Biochemist: The target is a 4Fe-4S dicluster domain-containing protein from Bacillota.

Target sequence: MGLRGIKLEMNQDRCKGCELCTEACPREVLAMGNQINALGYRAAVAIAPERCTGCRACALVCPEVVFTIYKIA

Starting minibinder: SEEVLMSEEMFEPFKARLRERVFKELGIKDSPENKKILRRVLRRAGKRYDKIAERLLDDSAEEVMRIFFNIALDAIKDVKAEMNG

In silico complex, binder last:
């Protein structure tokens, strides 16, 4: 659960380790993980999901369709 | 209940355009060496975008895409000036 009832969902098995989302995120929610995903890449992980503001920058820059962002009612 | 603010599947063609536009405006190839320049642009864009992003939560995903794209274009200009300076 992020700030203001924001939920960040990630399909890590689609990630190819490009690091664009970690650079674009201004709140340090994301980092590259240590585990290899099903495609053979180090996928991004949410290291601080509580900092997520729902800005959607990660989804906008990701080329592989990893992110879905929800508002929790 | 949960409302989807953004699903990447809705915007696949737009995402391809942003990356392509960055390399085109900088006059460089989409290559592994140039990925760090792209990351530099996106880091700057993210910082600028953060100042207003909270006010956009109720805006459509399409509006948010257009706003972020314009902020990224401004970040490209800054990085281009640094590369030439």
């Amino acid at each position: 659960m992020g700030l203001r009832g924001i939920k960040l969902e990630m399909n890590q098995d689609r990630c190819k380790g490009c690091e664009l989302c970690t650079e674009a995120c201004p709140r340090e929610v994301l980092a590259m993980g240590n585990q290899i995903n099903a495609l053979g890449y180090r996928a991004a992980v949410a290291i601080a999901p509580e900092r997520c503001t729902g800005c959607r920058a990660c989804a906008l820059v990701c080329p592989e369709v990893v992110f879905t962002i929800y508002k929790i009612a | 209940s949960e409302e989807v603010l953004m699903s990447e599947e809705m915007f696949e063609p737009f995402k391809a355009r942003l990356r392509e536009r960055v390399f085109k405006e900088l006059g460089i190839k989409d290559s592994p060496e140039n990925k760090k320049i792209l990351r530099r642009v996106l880091r700057r864009a993210g910082k600028r975008y953060d100042k207003i992003a909270e006010r956009l939560l109720d805006d459509s995903a399409e509006e948010v895409m257009r706003i972020f794209f314009n902020i990224a274009l401004d970040a490209i200009k800054d990085v281009k000036a640094e590369m030439n300076g």

Structural biologist: The structures and binding effects are all predictions from computed interfaces, not measurements.

Biochemist: The first design has M6V and D59K. Binder Met6 lies against target Arg56, Ala59, Leu60 and Ile69, while loop residue Asp59 grazes Arg56. Is predicted binding better or worse than at the start?

Structural biologist: Better, so this becomes the working design. Val6 loses target Leu60 but keeps the strand's backbone hydrogen bond to Ile69, and Lys59's backbone bonds to target Arg56. That bond may help, though neither swap is tested alone.

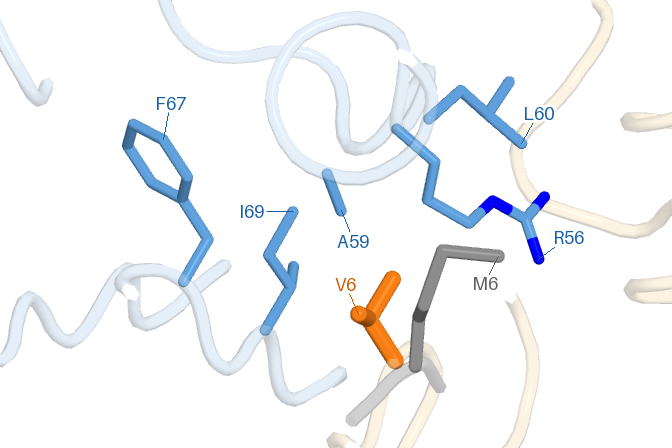
M6V beside target Arg56, Leu60 and Ile69, with the old side chain gray, the new one orange and target residues blue. Throughout, dashed lines are the polar contacts of just the one model drawn; only those that persist from model to model count as bonds in the text.

Biochemist: Binder Glu54 forms a salt bridge with target Arg27, and Leu57 touches target Arg4, Ile6 and Lys71. Do E54K and L57F push predicted affinity up or down?

Structural biologist: Far down. Lys54 finds no lasting partner, Phe57 keeps only Ile6, and binder Asp58 loses its bridge to Lys71. Reversing a charge opposite an arginine could explain part of it.

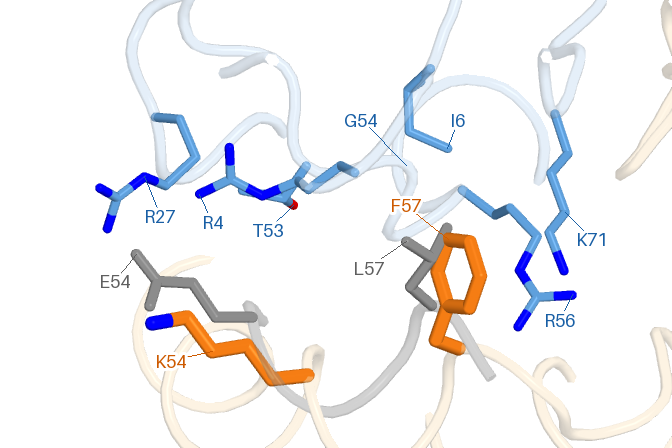
L57F and E54K near target Arg4, Ile6, Arg27 and Lys71.

Biochemist: Binder Leu5 runs along target Ile69, Tyr70 and Lys71, and Leu56 meets target Cys55 and Arg56. Are L5V and L56V expected to make the binder stickier?

Structural biologist: No, less sticky. Val5 keeps its strand partners and adds Arg56, but Val56 loses Cys55. Valine's shorter reach, or its poor fit to the second helix, may be responsible.

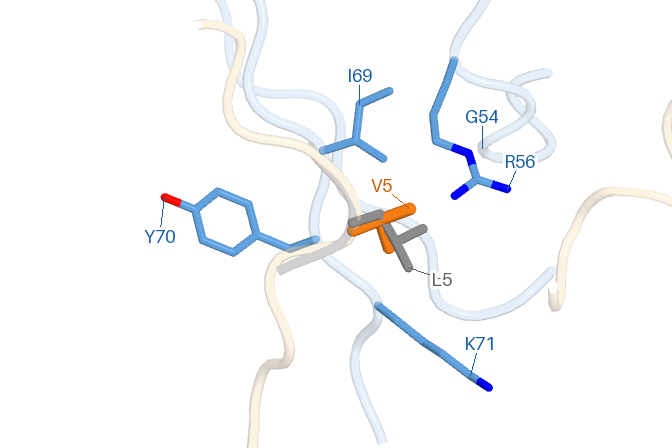
L5V alongside target Ile69, Tyr70 and Lys71.

Biochemist: Binder Phe14 rests on target Leu60, and Arg43 pairs with target Glu23. Would F14H with R43K weaken or strengthen the modelled grip?

Structural biologist: Weaken it. His14 has no steady contact, and Lys43 hardly reaches Glu23, suggesting that positive charge alone may not preserve that salt bridge.

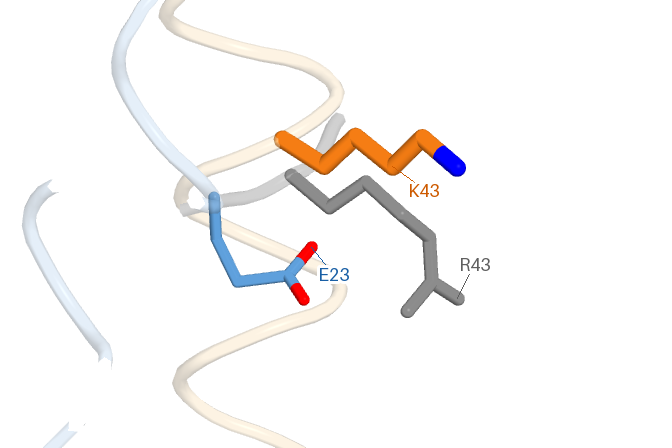
R43K opposite target Glu23.

Biochemist: Arg39, on the binder's second helix, touches target Glu19, Leu20 and Glu23. Does the R39Y variant retain less predicted affinity than the working design?

Structural biologist: No, it holds more, and the swap is carried forward. Tyr39 settles against target Cys18, Leu20 and Pro63, a largely nonpolar patch that probably suits an aromatic ring.

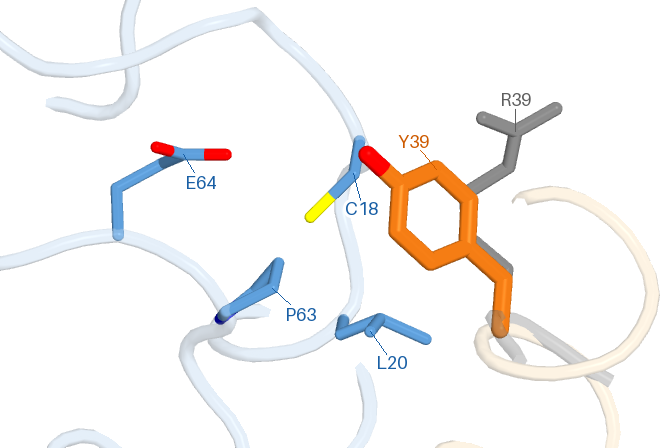
R39Y with target Cys18, Leu20 and Pro63, the old binder overlaid on the new pose.

Biochemist: Lys15, on the binder's first helix, touches target Leu60 and hydrogen-bonds to the backbone of Ala59 and Cys62. Does K15T leave predicted binding better or worse?

Structural biologist: Worse. Thr15 bonds to the backbone of target Leu60 and Cys62 and touches Pro63, but binder Tyr39 loses Cys18 and Pro63. The cost may lie in that rearrangement.

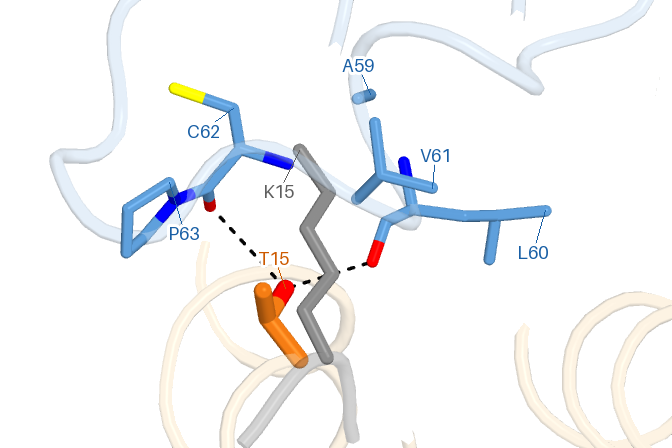
K15T beside the target stretch from Ala59 to Pro63.

Biochemist: Binder Ser7 skims target Thr68, and Val64, on the third helix, leans on target Arg56. Do S7T and V64E move computed affinity up or down?

Structural biologist: Sharply down. Thr7 stays peripheral. Glu64 gains a salt bridge to Arg56, but binder Leu56 loses its backbone bond to that arginine, so the new charge may compete with a useful interaction.

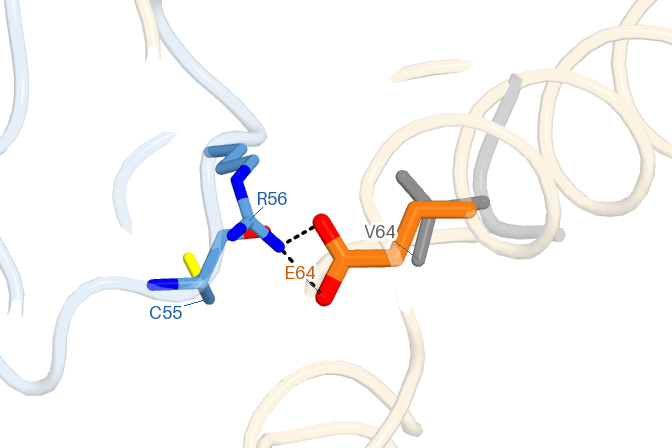
V64E near target Cys55 and Arg56.

Biochemist: Does V64A alone, at that same contact with target Arg56, make the modelled binder stickier?

Structural biologist: No, much less sticky. Ala64 only brushes target Arg56 and Leu60. Alanine is probably too small to support the arginine as valine does.

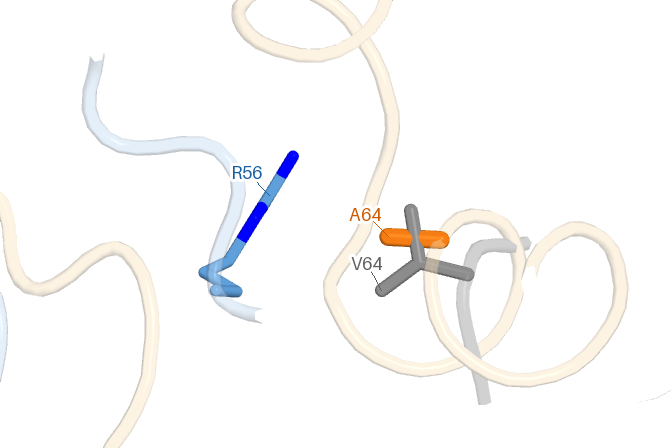
V64A facing target Arg56.

Biochemist: Binder Ser1 lightly touches target Ile72 and Ala73, and Leu57 now sits on target Thr53 and Cys55. Would S1G and L57D weaken or strengthen the predicted grip?

Structural biologist: Weaken it greatly, although Gly1 makes a backbone bond with Ala73 and Asp57 bridges to target Arg4 and Lys71. Those charge pairs may not repay the packing lost here and elsewhere.

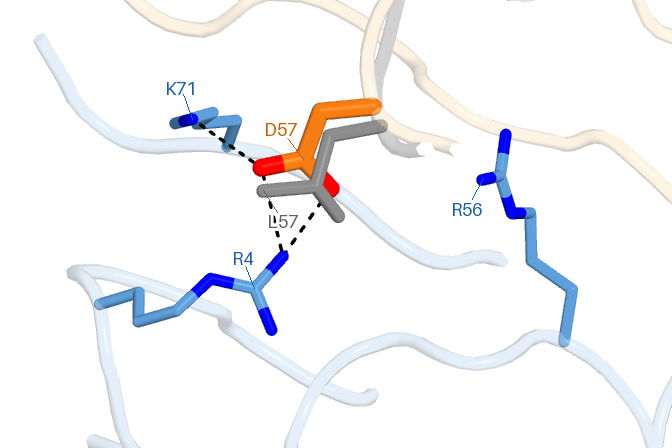
L57D among target Arg4, Arg56 and Lys71.

Biochemist: Binder Lys15 bonds to the target backbone, while Asp58 just reaches target Lys71. Does a design with K15M and D58E retain less computed affinity?

Structural biologist: Yes, it retains less. Met15 touches target Leu20 and Val61, and Glu58 has no stable partner. Methionine cannot donate lysine's side-chain hydrogen bonds, which may contribute.

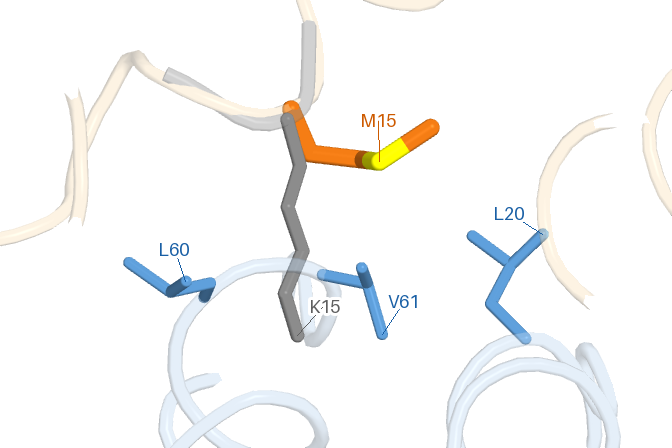
K15M near target Leu20, Leu60 and Val61.

Biochemist: Phe68, on the binder's third helix, covers target Leu60 and Val61. Tell me whether F68E is predicted to bind better or worse.

Structural biologist: Far worse. Glu68 forms a salt bridge with target Arg56 instead, and the binder shifts position. A carboxylate is presumably a poor substitute on that hydrophobic surface.

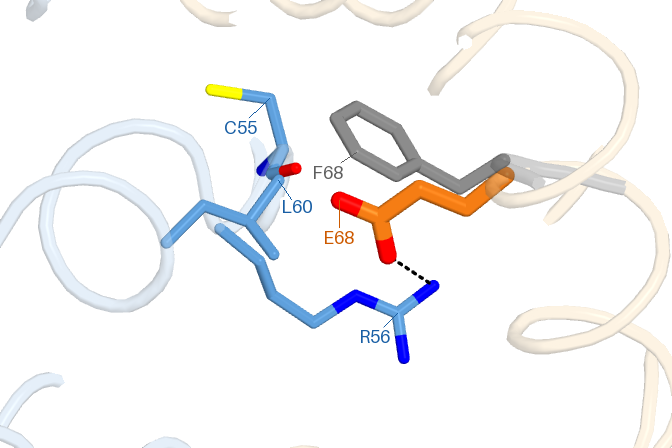
F68E with target Cys55, Arg56 and Leu60, the old binder overlaid on the new pose.

Biochemist: Binder Val6 contacts target Arg56 and Ile69, and Phe11 contacts target Ala59 and Leu60. Do V6M and F11L send expected affinity up or down?

Structural biologist: Up, and both join the working design. The restored Met6 reaches Arg56 and Leu60, while Leu11 lies against Ala59 and target Val65. They may share this surface better, but their contributions can't be separated.

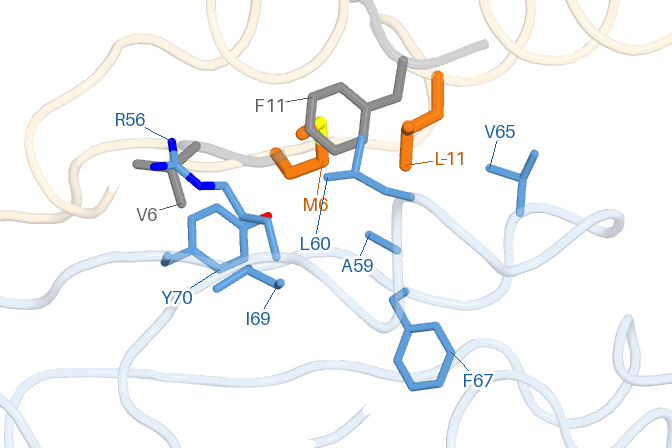
V6M and F11L against target Arg56, Ala59, Leu60 and Val65.

Biochemist: In the binder's loop, Leu57 touches target Thr53 and Cys55, and Lys59's backbone bonds to target Arg56. Are L57D and K59L predicted to make it stickier?

Structural biologist: No, about equally sticky, so neither is kept. Asp57 grazes Arg56, and Leu59 preserves the backbone bond. Leu57's packing thus seems dispensable here, so the earlier drop with L57D probably depends on context.

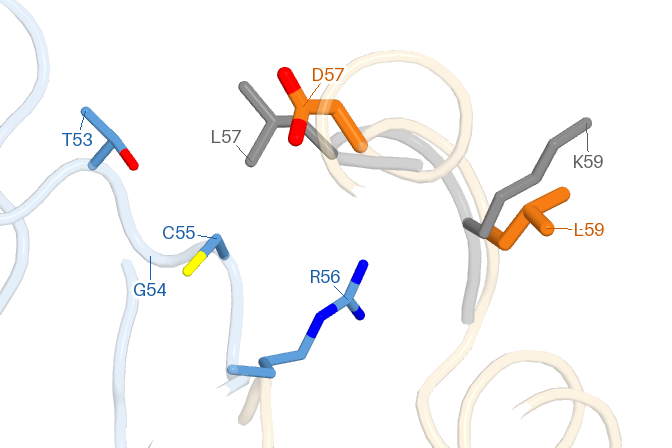
L57D and K59L beside target Thr53, Cys55 and Arg56.

Biochemist: Binder Phe14 now only skims target Leu60. Does F14Y weaken or strengthen the modelled grip?

Structural biologist: Neither, it's essentially unchanged, and Phe14 stays. Tyrosine makes the same glancing contact, so its hydroxyl apparently adds little.

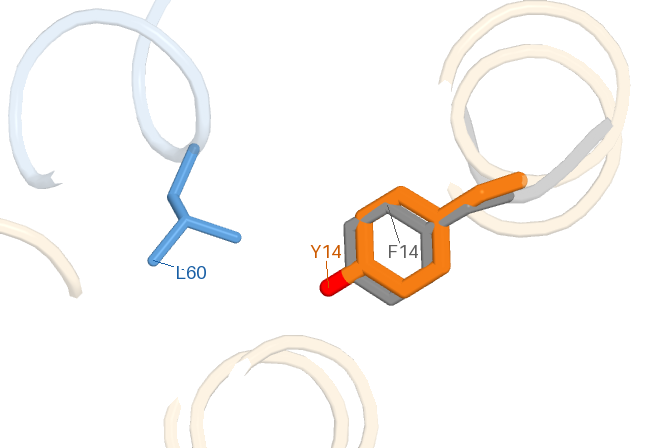
F14Y near target Leu60.

Biochemist: Binder Glu12 pairs with target Arg14 and touches Val65, while Phe68 covers target Leu60 and Val61. With E12W and F68L, is less predicted affinity retained?

Structural biologist: Yes, far less. Trp12 keeps Val65 but forfeits the salt bridge, and Leu68 leaves the hydrophobic pair, merely brushing target Arg56. Either loss could matter.

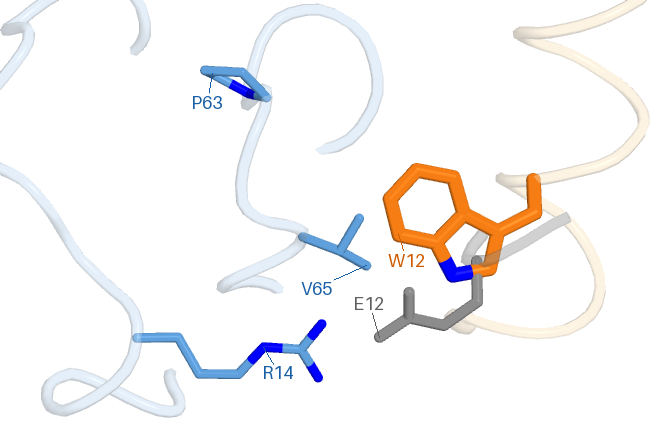
E12W with target Arg14, Pro63 and Val65.

Biochemist: Binder Glu3 pairs backbones with target Lys71. Lys15 now bonds to the backbone of target Leu60 and Cys62 and touches Val65. Do E3H and K15H leave computed binding better or worse?

Structural biologist: Neither; it looks about equal, and the working design stands. His3 keeps the backbone pairing, and His15 bonds to target Ala59, Leu60 and Cys62, plausibly filling lysine's role.

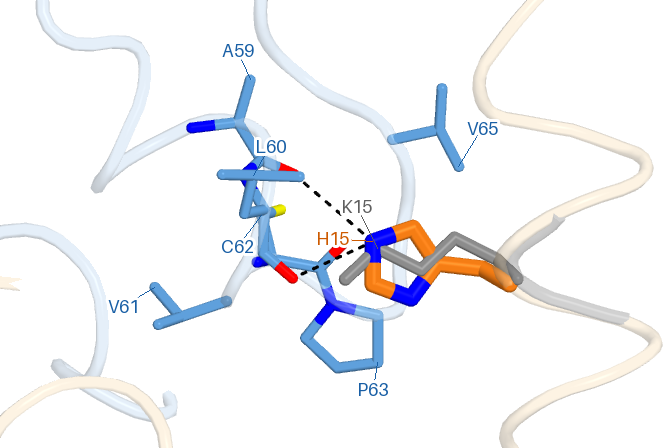
K15H beside target Ala59, Leu60, Cys62 and Val65.

Biochemist: K15V and F68I change that same lysine and the binder's ring over target Leu60 and Val61. Does predicted affinity go up or down?

Structural biologist: Neither direction, it seems, so they aren't adopted. Val15 nestles against target Pro63 and Val65, and Ile68 keeps Leu60. Nonpolar packing may offset the missing hydrogen bonds.

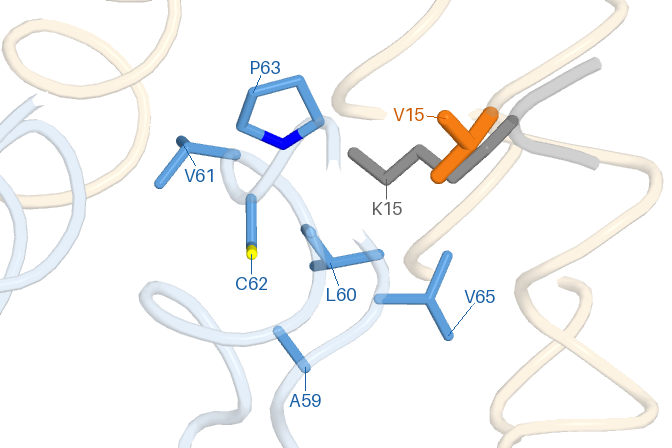
K15V near target Pro63 and Val65.

Biochemist: Binder Leu5 pairs backbones with target Ile69 and touches Tyr70 and Lys71, while Val64 supports target Arg56. Are L5Y and V64D expected to make the binder stickier?

Structural biologist: No, far less sticky. Tyr5 keeps only Tyr70, Asp64 bridges to Arg56 and Lys71, and the binder sits differently. Disrupted strand pairing is a likely cost, though either swap could cause it.

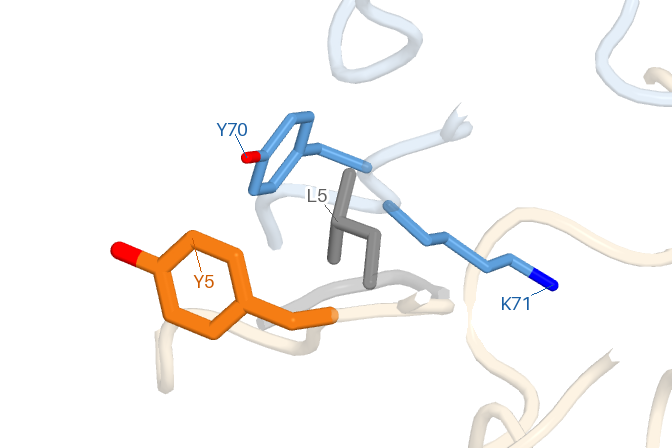
L5Y with target Tyr70 and Lys71, the old binder overlaid on the new pose.

Biochemist: Would V64W, replacing the binder's valine against target Arg56, weaken or strengthen the predicted grip?

Structural biologist: Weaken it severely. Trp64 touches target Cys55 and Arg56, but the binder moves, and its Met6 loses Arg56, Leu60 and the backbone bond to Ile69. The ring is probably too bulky.

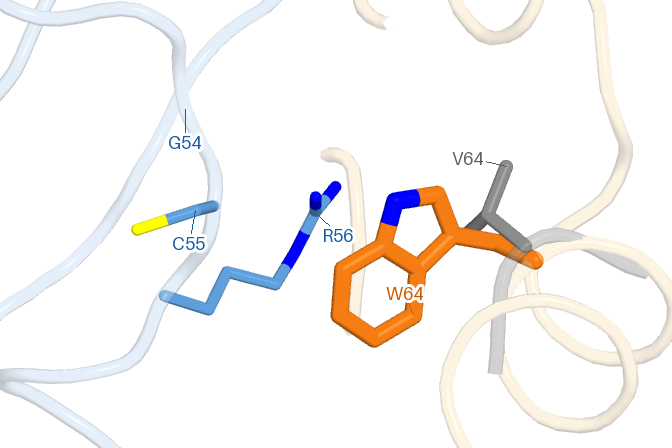
V64W with target Gly54, Cys55 and Arg56, the old binder overlaid on the new pose.

Biochemist: Which design comes out best overall?

Structural biologist: The one carrying F11L, R39Y and D59K, with methionine back at position 6. It is predicted to bind far better than the start, with a confidently modelled interface.

Its sequence: SEEVLMSEEMLEPFKARLRERVFKELGIKDSPENKKILYRVLRRAGKRYDKIAERLLDKSAEEVMRIFFNIALDAIKDVKAEMNG

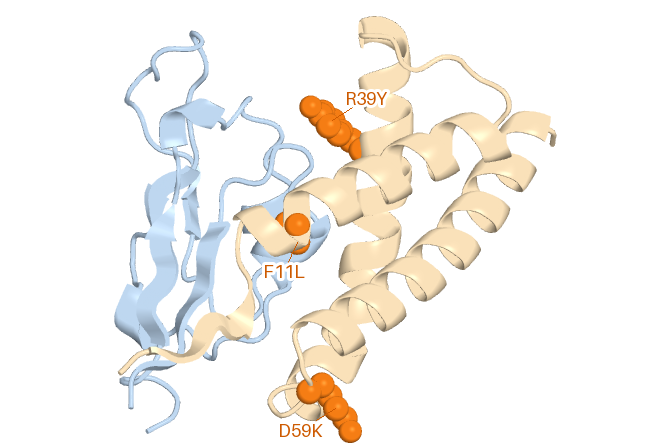
The final complex, with the target pale blue, the binder pale orange and side chains that differ from the start as orange spheres.

Biochemist: So what does this target want from a binder?

Structural biologist: The predictions favor a binder strand whose residues 3, 5 and 6 pair backbones with target Lys71 and Ile69. They also favor nonpolar cover, with binder Met6, Leu11 and Phe68 over target Ala59, Leu60, Val61 and Val65. Isoleucine at 68 is tolerated alongside K15V. Binder Tyr39, on target Cys18, Leu20 and Pro63, is the one gain traceable to a single swap.

Target Arg56 seems best served by backbone bonds from binder residues 56 and 59 and a medium-sized hydrophobic side chain, valine, at 64. Binder Glu12 and Arg43 supply salt bridges to target Arg14 and Glu23. At binder position 15, lysine works, and histidine or valine is tolerated in the pairs tried, whereas threonine fares worse.

The predictions argue against tiny, bulky or acidic residues at binder position 64, glutamate at 68, and new salt bridges that come at the expense of packing or backbone bonds.